Designing a minibinder against a Chitinophaga HPt domain

How do you hold a mostly helical surface that mixes oily and polar chemistry? This site, on an HPt domain-containing protein from Chitinophaga, sets tyrosines and valines beside amide, hydroxyl and charged groups. A partner must cover the former while replacing any water it strips from the latter.

Target: MSDALYQPRFEFDTRLDSSLYLTYEQNECYALVVFENYVASIQLKLAELEDAVSDKDVSKIDLLAHAHISTYNYVGLSHIAEIMREIRHRVNTYDWDHVKHLTEQARVQTEDASPIISQELERLQLFIKNNQL

Our starting 83-residue minibinder: SILEEAKRLVRRRLKKLLSNGFSLDNLQLIIAYEIREMKKIIKDRDEFKEVVEEAFKVIDEGDLSPEVKEKLKEKIYEVLKEN

Computed backbone of the complex, before any changes:
């Protein structure tokens, strides 16, 4: 909190959880990297998890769901990160019906979040351009 | 000097970055971004090499598995090949 060097910071829409953005000091350029990576990779990442669930590959599901927790948290989709945590819990007790339903729920919620992610990515890109970051 | 400031900045930022819990793929992409930004600032090839060596040193000092260290260095090498 140094008022001598205050600069306006990009602020995400409150529909996204900004807690991790705050931990890397609201670095807009890092956020851009993270959001661009999310958009570029999330469909493949979900497909990989869905394939692992179809195969009932416990260790692969656990590994992928663990990685996806960070993926969703860093774009502020903490409610979907919680689905990934629950997938890990359920796969470790071989609760295949819940794992399948949670995976489908993650897909639905990921698609539902696409408009806000796209909106915020565009806002972030414009903010960076207008502030010559 | 600009070189010494760049080395201090890389050391500070990379140490902070490695402590933040980013996934490996995000770490690789953010590190690539930082290296590209330093390339814009440090025009002398030998001086830029010193900045890259500082980044490697910070990665080696990090509390990271050898596999993660190697993958981060591989990403930096990819960026260096971009000219």
């Amino acid at each position: 909190m140094s008022d001598a060097l205050y600069q306006p910071r990009f602020e995400f829409d409150t529909r996204l959880d900004s807690s991790l953005y705050l931990t890397y000091e609201q670095n807009e350029c890092y956020a851009l990297v993270v959001f661009e990576n999310y958009v570029a990779s999330i469909q493949l990442k979900l497909a990989e998890l869905e394939d692992a669930v179809s195969d009932k590959d416990v260790s692969k599901i656990d590994l992928l769901a663990h990685a996806h927790i960070s993926t969703y948290n860093y774009v502020g989709l903490s409610h979907i990160a919680e689905i990934m945590r629950e997938i890990r819990h359920r796969v470790n007790t071989y609760d295949w019906d819940h794992v399948k339903h949670l995976t489908e729920q993650a897909r639905v919620q990921t698609e539902d979040a696409s408009p806000i992610i796209s909106q915020e990515l565009e806002r972030l890109q414009l903010f960076i351009k207008n502030n010559q970051l | 000097s600009i070189l010494e400031e760049a080395k201090r900045l890389v050391r500070r930022r990379l140490k902070k970055l490695l402590s933040n819990g980013f996934s490996l793929d995000n770490l690789q992409l953010i590190i690539a971004y930082e290296i590209r930004e330093m390339k814009k600032i440090i025009k002398d090839r030998d001086e830029f090499k010193e900045v890259v060596e500082e980044a490697f040193k910070v990665i080696d000092e990090g509390d990271l598995s050898p596999e993660v260290k190697e993958k981060l260095k591989e990403k930096i090498y990819e960026v260096l090949k971009e000219n």

All structures and binding outcomes here are computed, and none has been measured. Each mutant carries two swaps in the binder and is compared with the working design, the best so far.

1. We begin with Phe22Leu and Glu34Asp. The binder's loop residue Phe22 rests against target Tyr24, Val34 and Tyr74, while Glu34, on helix 2, hydrogen-bonds to target Tyr30. Our model estimates that binding falls sharply, and finds no reliable arrangement. Both side chains shrink, so either may fall short of its partners.

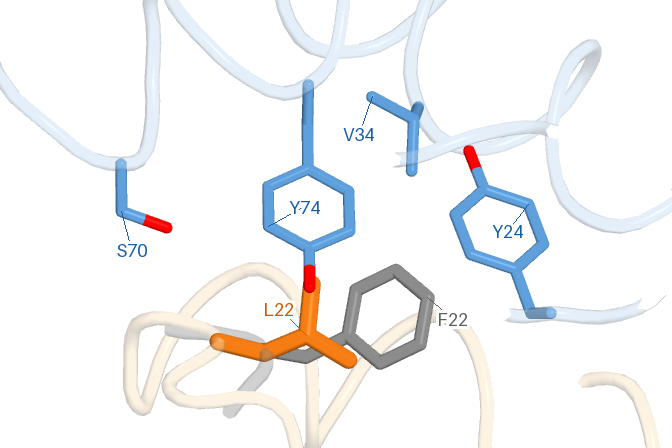
Phe22Leu beside target Tyr24, Val34 and Tyr74, with old side chains gray, new ones orange and target residues blue in all close-ups. Throughout, dashed lines are the polar contacts of just the one model drawn; only those that persist from model to model count as bonds in the text.

2. Leu29Ala and Ile30Leu sit on helix 2, where Leu29 leans on target Asn37 and Ile30 on target Tyr30 and Val33. According to the structural model, binding increases greatly, and this becomes the working design. Ala29 only grazes the target, and Leu30 keeps its predecessor's partners. Binder Asn26 gains target Val34, and the backbone hydrogen bond to target Tyr74 passes from binder Asn20 to Gly21. Less bulk may let the helix settle better, though either swap could be responsible.

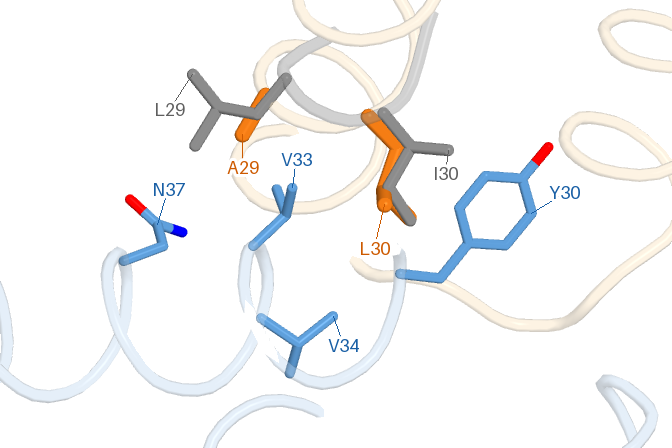
Ile30Leu and Leu29Ala with target Tyr30, Val33, Val34 and Asn37.

3. Next come Gly21Asp and Asp25Lys. Gly21 makes that backbone bond, and Asp25, on helix 2, hydrogen-bonds to target Asn37 and forms a salt bridge with target Lys45. The computed verdict is strongly detrimental, with no trustworthy complex. Lysine facing lysine should repel, and the loop may also need glycine's flexibility.

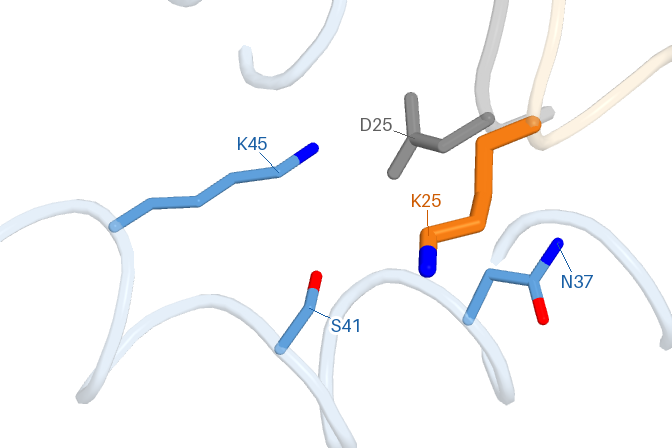
Asp25Lys with target Asn37, Ser41 and Lys45.

4. Ser23Ala and Ala29Gly trim light contacts: Ser23, in the loop, brushes target Ser70, and Ala29 brushes target Val33 and Asn37. On this prediction, binding would be essentially no different, so the working design stands. Both contacts stay faint, and binder Asp25 now bonds to target Asn37 through backbone. Neither old side chain seems to contribute much.

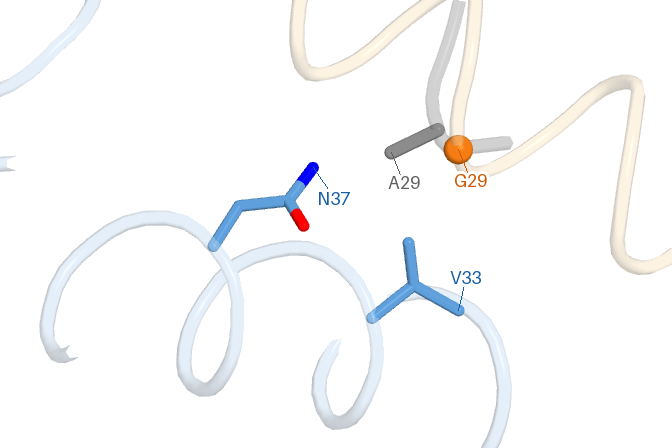
Ala29Gly with target Val33 and Asn37.

5. Asp25Leu and Asn26Ser replace neighbors that both hydrogen-bond to target Asn37; Asn26 also touches target Val34. With the working design as baseline, predicted affinity drops steeply, and the placement becomes uncertain. Leucine offers neither charge nor side-chain hydrogen bonds, and serine may be too short.

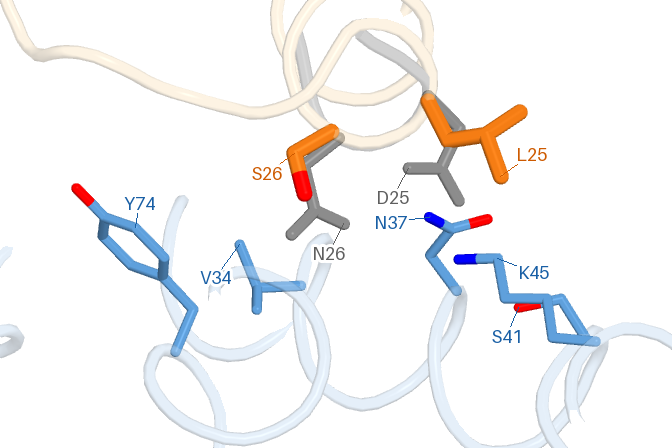
Asn26Ser and Asp25Leu, overlaid on the earlier pose, near target Val34, Asn37 and Lys45.

6. Asp25Tyr and Glu34Arg remove the acids that meet target Lys45 and Tyr30, respectively. Here's what the model expects: much lower affinity, with no settled binding mode. Tyrosine cannot supply the salt bridge, and arginine cannot stand in for glutamate as a hydrogen-bond acceptor. Either might explain the loss.

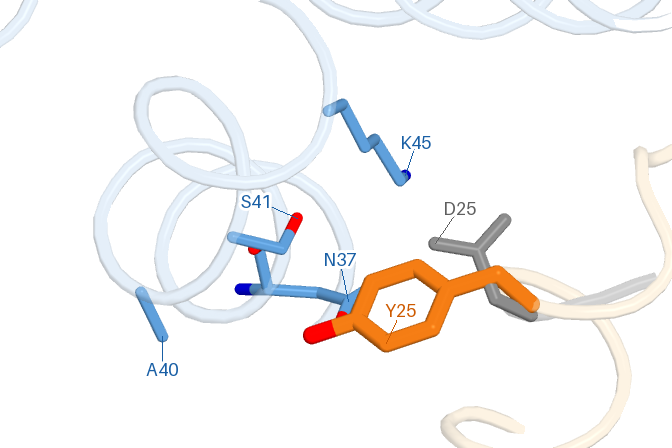
Asp25Tyr, overlaid on the earlier pose, near target Asn37, Ser41 and Lys45.

7. Now Ser23Ala, at the light contact with target Ser70, joins Tyr33Ile. On helix 2, Tyr33 lies across target Cys29, Tyr30 and Val33. Our model estimates greatly diminished binding and cannot place the binder confidently. Since Ser23Ala was tolerated in mutant 4, suspicion falls on isoleucine, which lacks the ring's broad face.

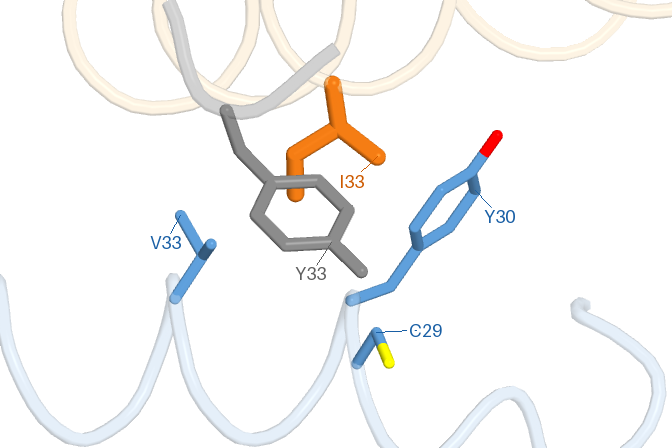
Tyr33Ile with target Cys29, Tyr30 and Val33.

8. Lys16His and Asp25Tyr alter complementary charges: Lys16, on helix 1, pairs with target Glu25, and Asp25 with target Lys45. According to the structural model, binding decreases markedly. His16 lies against target Tyr24, Tyr25 against target Asn37 and Ser41, and binder Asn26 leaves target Val34. The new packing apparently cannot repay the lost salt bridges.

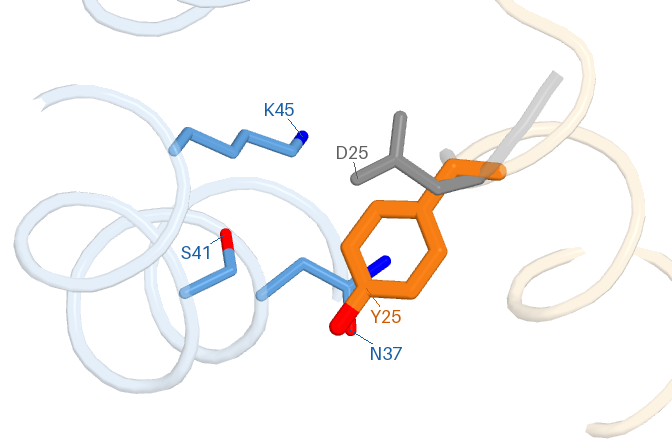
Asp25Tyr with target Asn37, Ser41 and Lys45.

9. Consider Leu17Lys and Asp25Glu. Leu17, on helix 1, meets target Tyr30, and Asp25 holds target Asn37 and Lys45. The predicted verdict is severely detrimental, with no convincing complex. Glutamate keeps the charge, so perhaps its extra length misplaces it, or perhaps lysine's charge is unwelcome beside the ring.

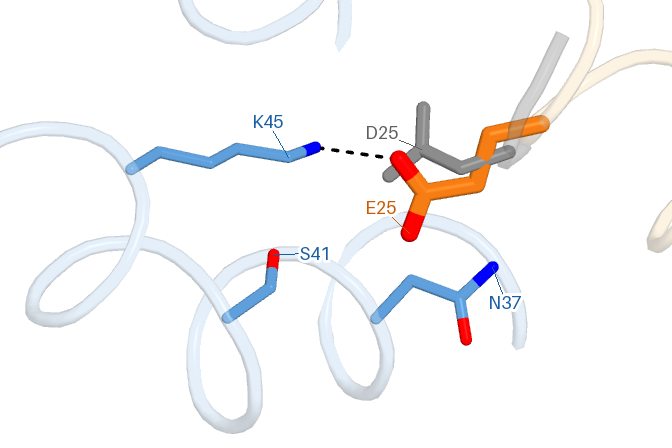
Asp25Glu with target Asn37, Ser41 and Lys45.

10. Leu17Ile and Ser23Pro revisit the contact with target Tyr30 and the faint touch on target Ser70. On this prediction, binding would be stronger, and both swaps enter the working design. Ile17 keeps its partner, while Pro23 nestles against target Ser70 and Tyr74. Binder Lys16 and Phe22 add packing on target Glu25 and Val34, respectively. Proline plausibly stiffens the loop and adds nonpolar surface, though isoleucine may share the credit.

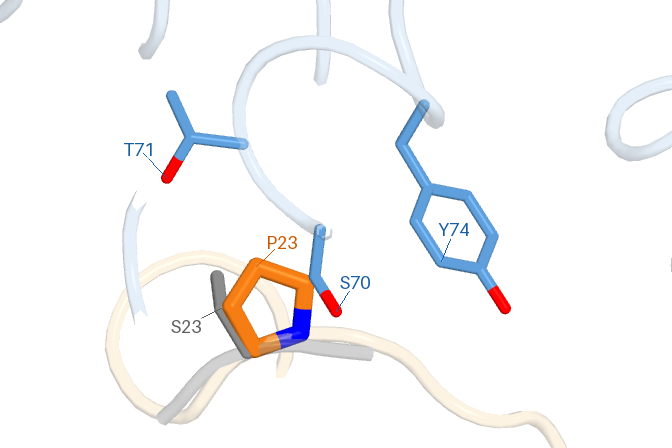
Ser23Pro with target Ser70, Thr71 and Tyr74.

11. Lys16Arg and Pro23Lys change the lysine paired with target Glu25 and the proline against target Ser70 and Tyr74. Relative to the working design, modelled affinity is far lower. Arg16 keeps the salt bridge without the packing, and Lys23 touches only Ser70. Binder Asn20 gains target Tyr24, but Phe22 loses target Val34, suggesting a shifted loop.

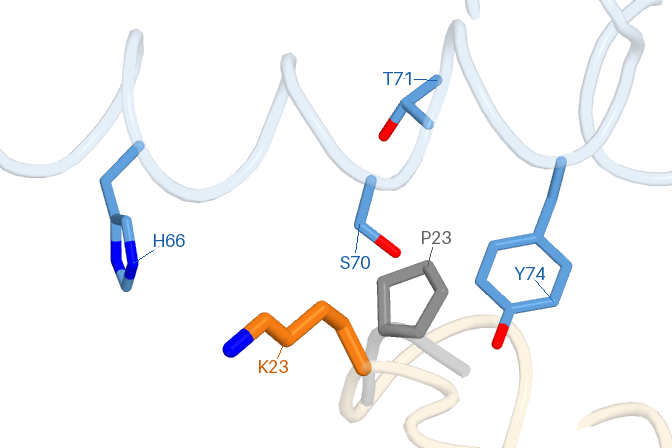
Pro23Lys with target His66, Ser70, Thr71 and Tyr74.

12. Ile17Tyr and Tyr33Met involve residues that both touch target Tyr30, with Tyr33 also covering target Cys29 and Val33. Here's what they do in the model: affinity plunges, and no dependable arrangement emerges. A ring may crowd position 17, while flexible methionine may poorly imitate the flat ring at 33.

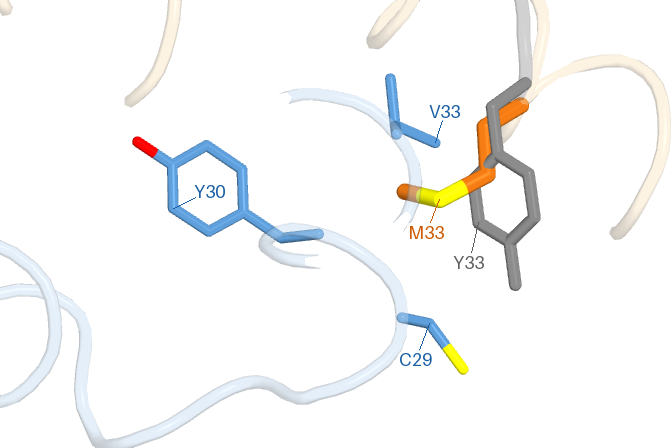
Tyr33Met with target Cys29, Tyr30 and Val33.

13. Ile17Trp and Asn26Trp put the largest side chain where Ile17 meets target Tyr30 and Asn26 meets target Val34 and Asn37. Our model estimates a large loss of binding and leaves the docking unresolved. Crowding is a likely cause, and asparagine's hydrogen bond is probably forfeited too.

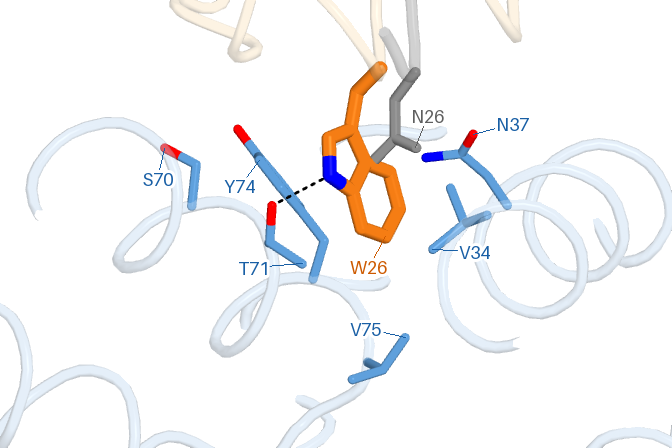
Asn26Trp near target Val34, Asn37, Thr71 and Tyr74.

14. Take Pro23Val and Ala29Phe. Pro23 contacts target Ser70 and Tyr74, while Ala29 just grazes target Val33. According to the structural model, binding decreases steeply. Val23 loses Tyr74, Phe29 presses on target Asn37, and the backbone bond to Tyr74 returns from binder Gly21 to Asn20. This echoes the starting design, hinting that bulk at 29 seats the binder less well, although losing proline may matter too.

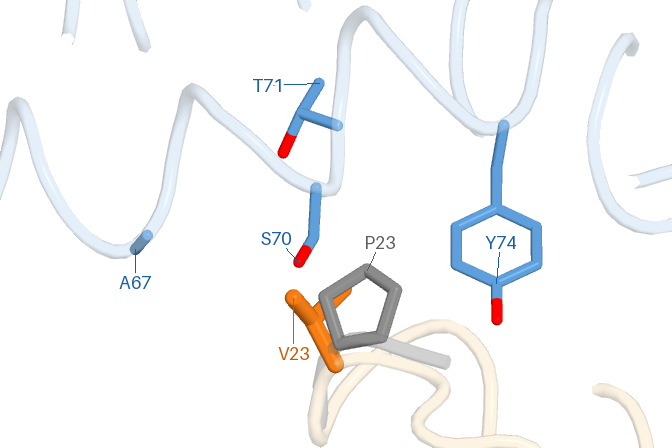
Pro23Val with target Ala67, Ser70, Thr71 and Tyr74.

15. Val10Ile and Ser19Lys change helix 1 residues with no consistent target contact. The computed verdict is inconsequential, and neither swap is kept. The new side chains also find no steady partner, which probably explains the tolerance, although binder Lys16 loses its packing on target Glu25.

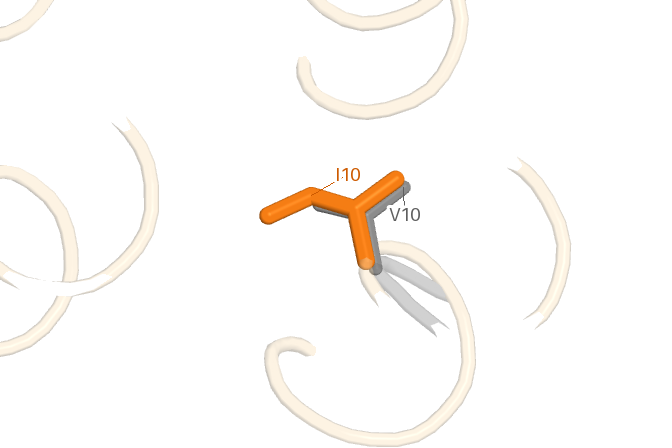
Val10Ile, with no target residue near enough to draw.

16. Asn20Asp and Phe22Gly lie in the loop, where Asn20 hydrogen-bonds to target Thr23 and Phe22 spans target Tyr24, Val34 and Tyr74. On this prediction, binding would be weaker. Gly22 scarcely reaches Tyr74, and binder Lys16 stops packing on target Glu25. Asp20 leans on Tyr24 and makes backbone hydrogen bonds with it and Tyr74, while binder Leu30 gains Val34. These additions may only partly offset the missing ring.

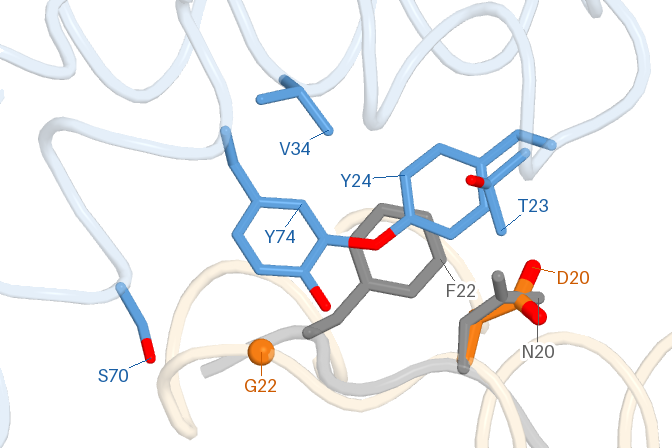
Asn20Asp and Phe22Gly with target Thr23, Tyr24, Val34 and Tyr74.

The best design overall is mutant 10, carrying Leu17Ile, Ser23Pro, Leu29Ala and Ile30Leu. It has a confidently modelled interface and is predicted to bind far better than the start.

Final sequence: SILEEAKRLVRRRLKKILSNGFPLDNLQALIAYEIREMKKIIKDRDEFKEVVEEAFKVIDEGDLSPEVKEKLKEKIYEVLKEN

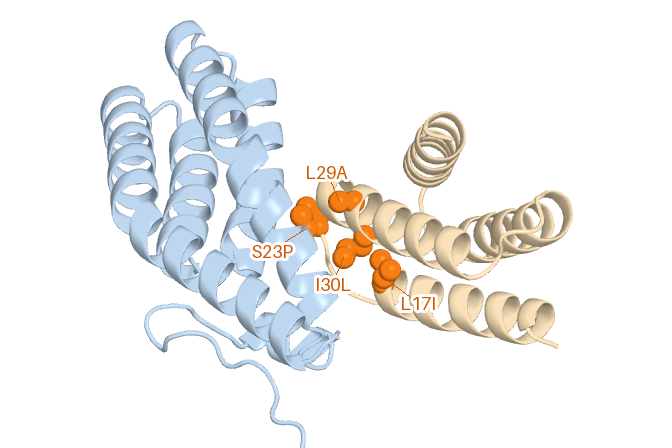
The final complex, with the target pale blue, the binder pale orange and side chains that differ from the start as orange spheres.

So what does this target want? Since the swaps come in pairs, each preference is an inference. The predictions favor covering target Tyr30 and Val33 with medium aliphatic side chains at binder positions 17 and 30 and a ring at 33. Around target Tyr74, they favor a loop of Gly21, Phe22 and Pro23. For polar contacts, they favor binder Lys16 opposite target Glu25, Glu34 at target Tyr30, and Asp25 and Asn26 at target Asn37, with the aspartate also reaching target Lys45. They argue against bulk at binder positions 17, 26 and 29, against surrendering the rings at 22 and 33, and against replacing Asp25, even with another acid.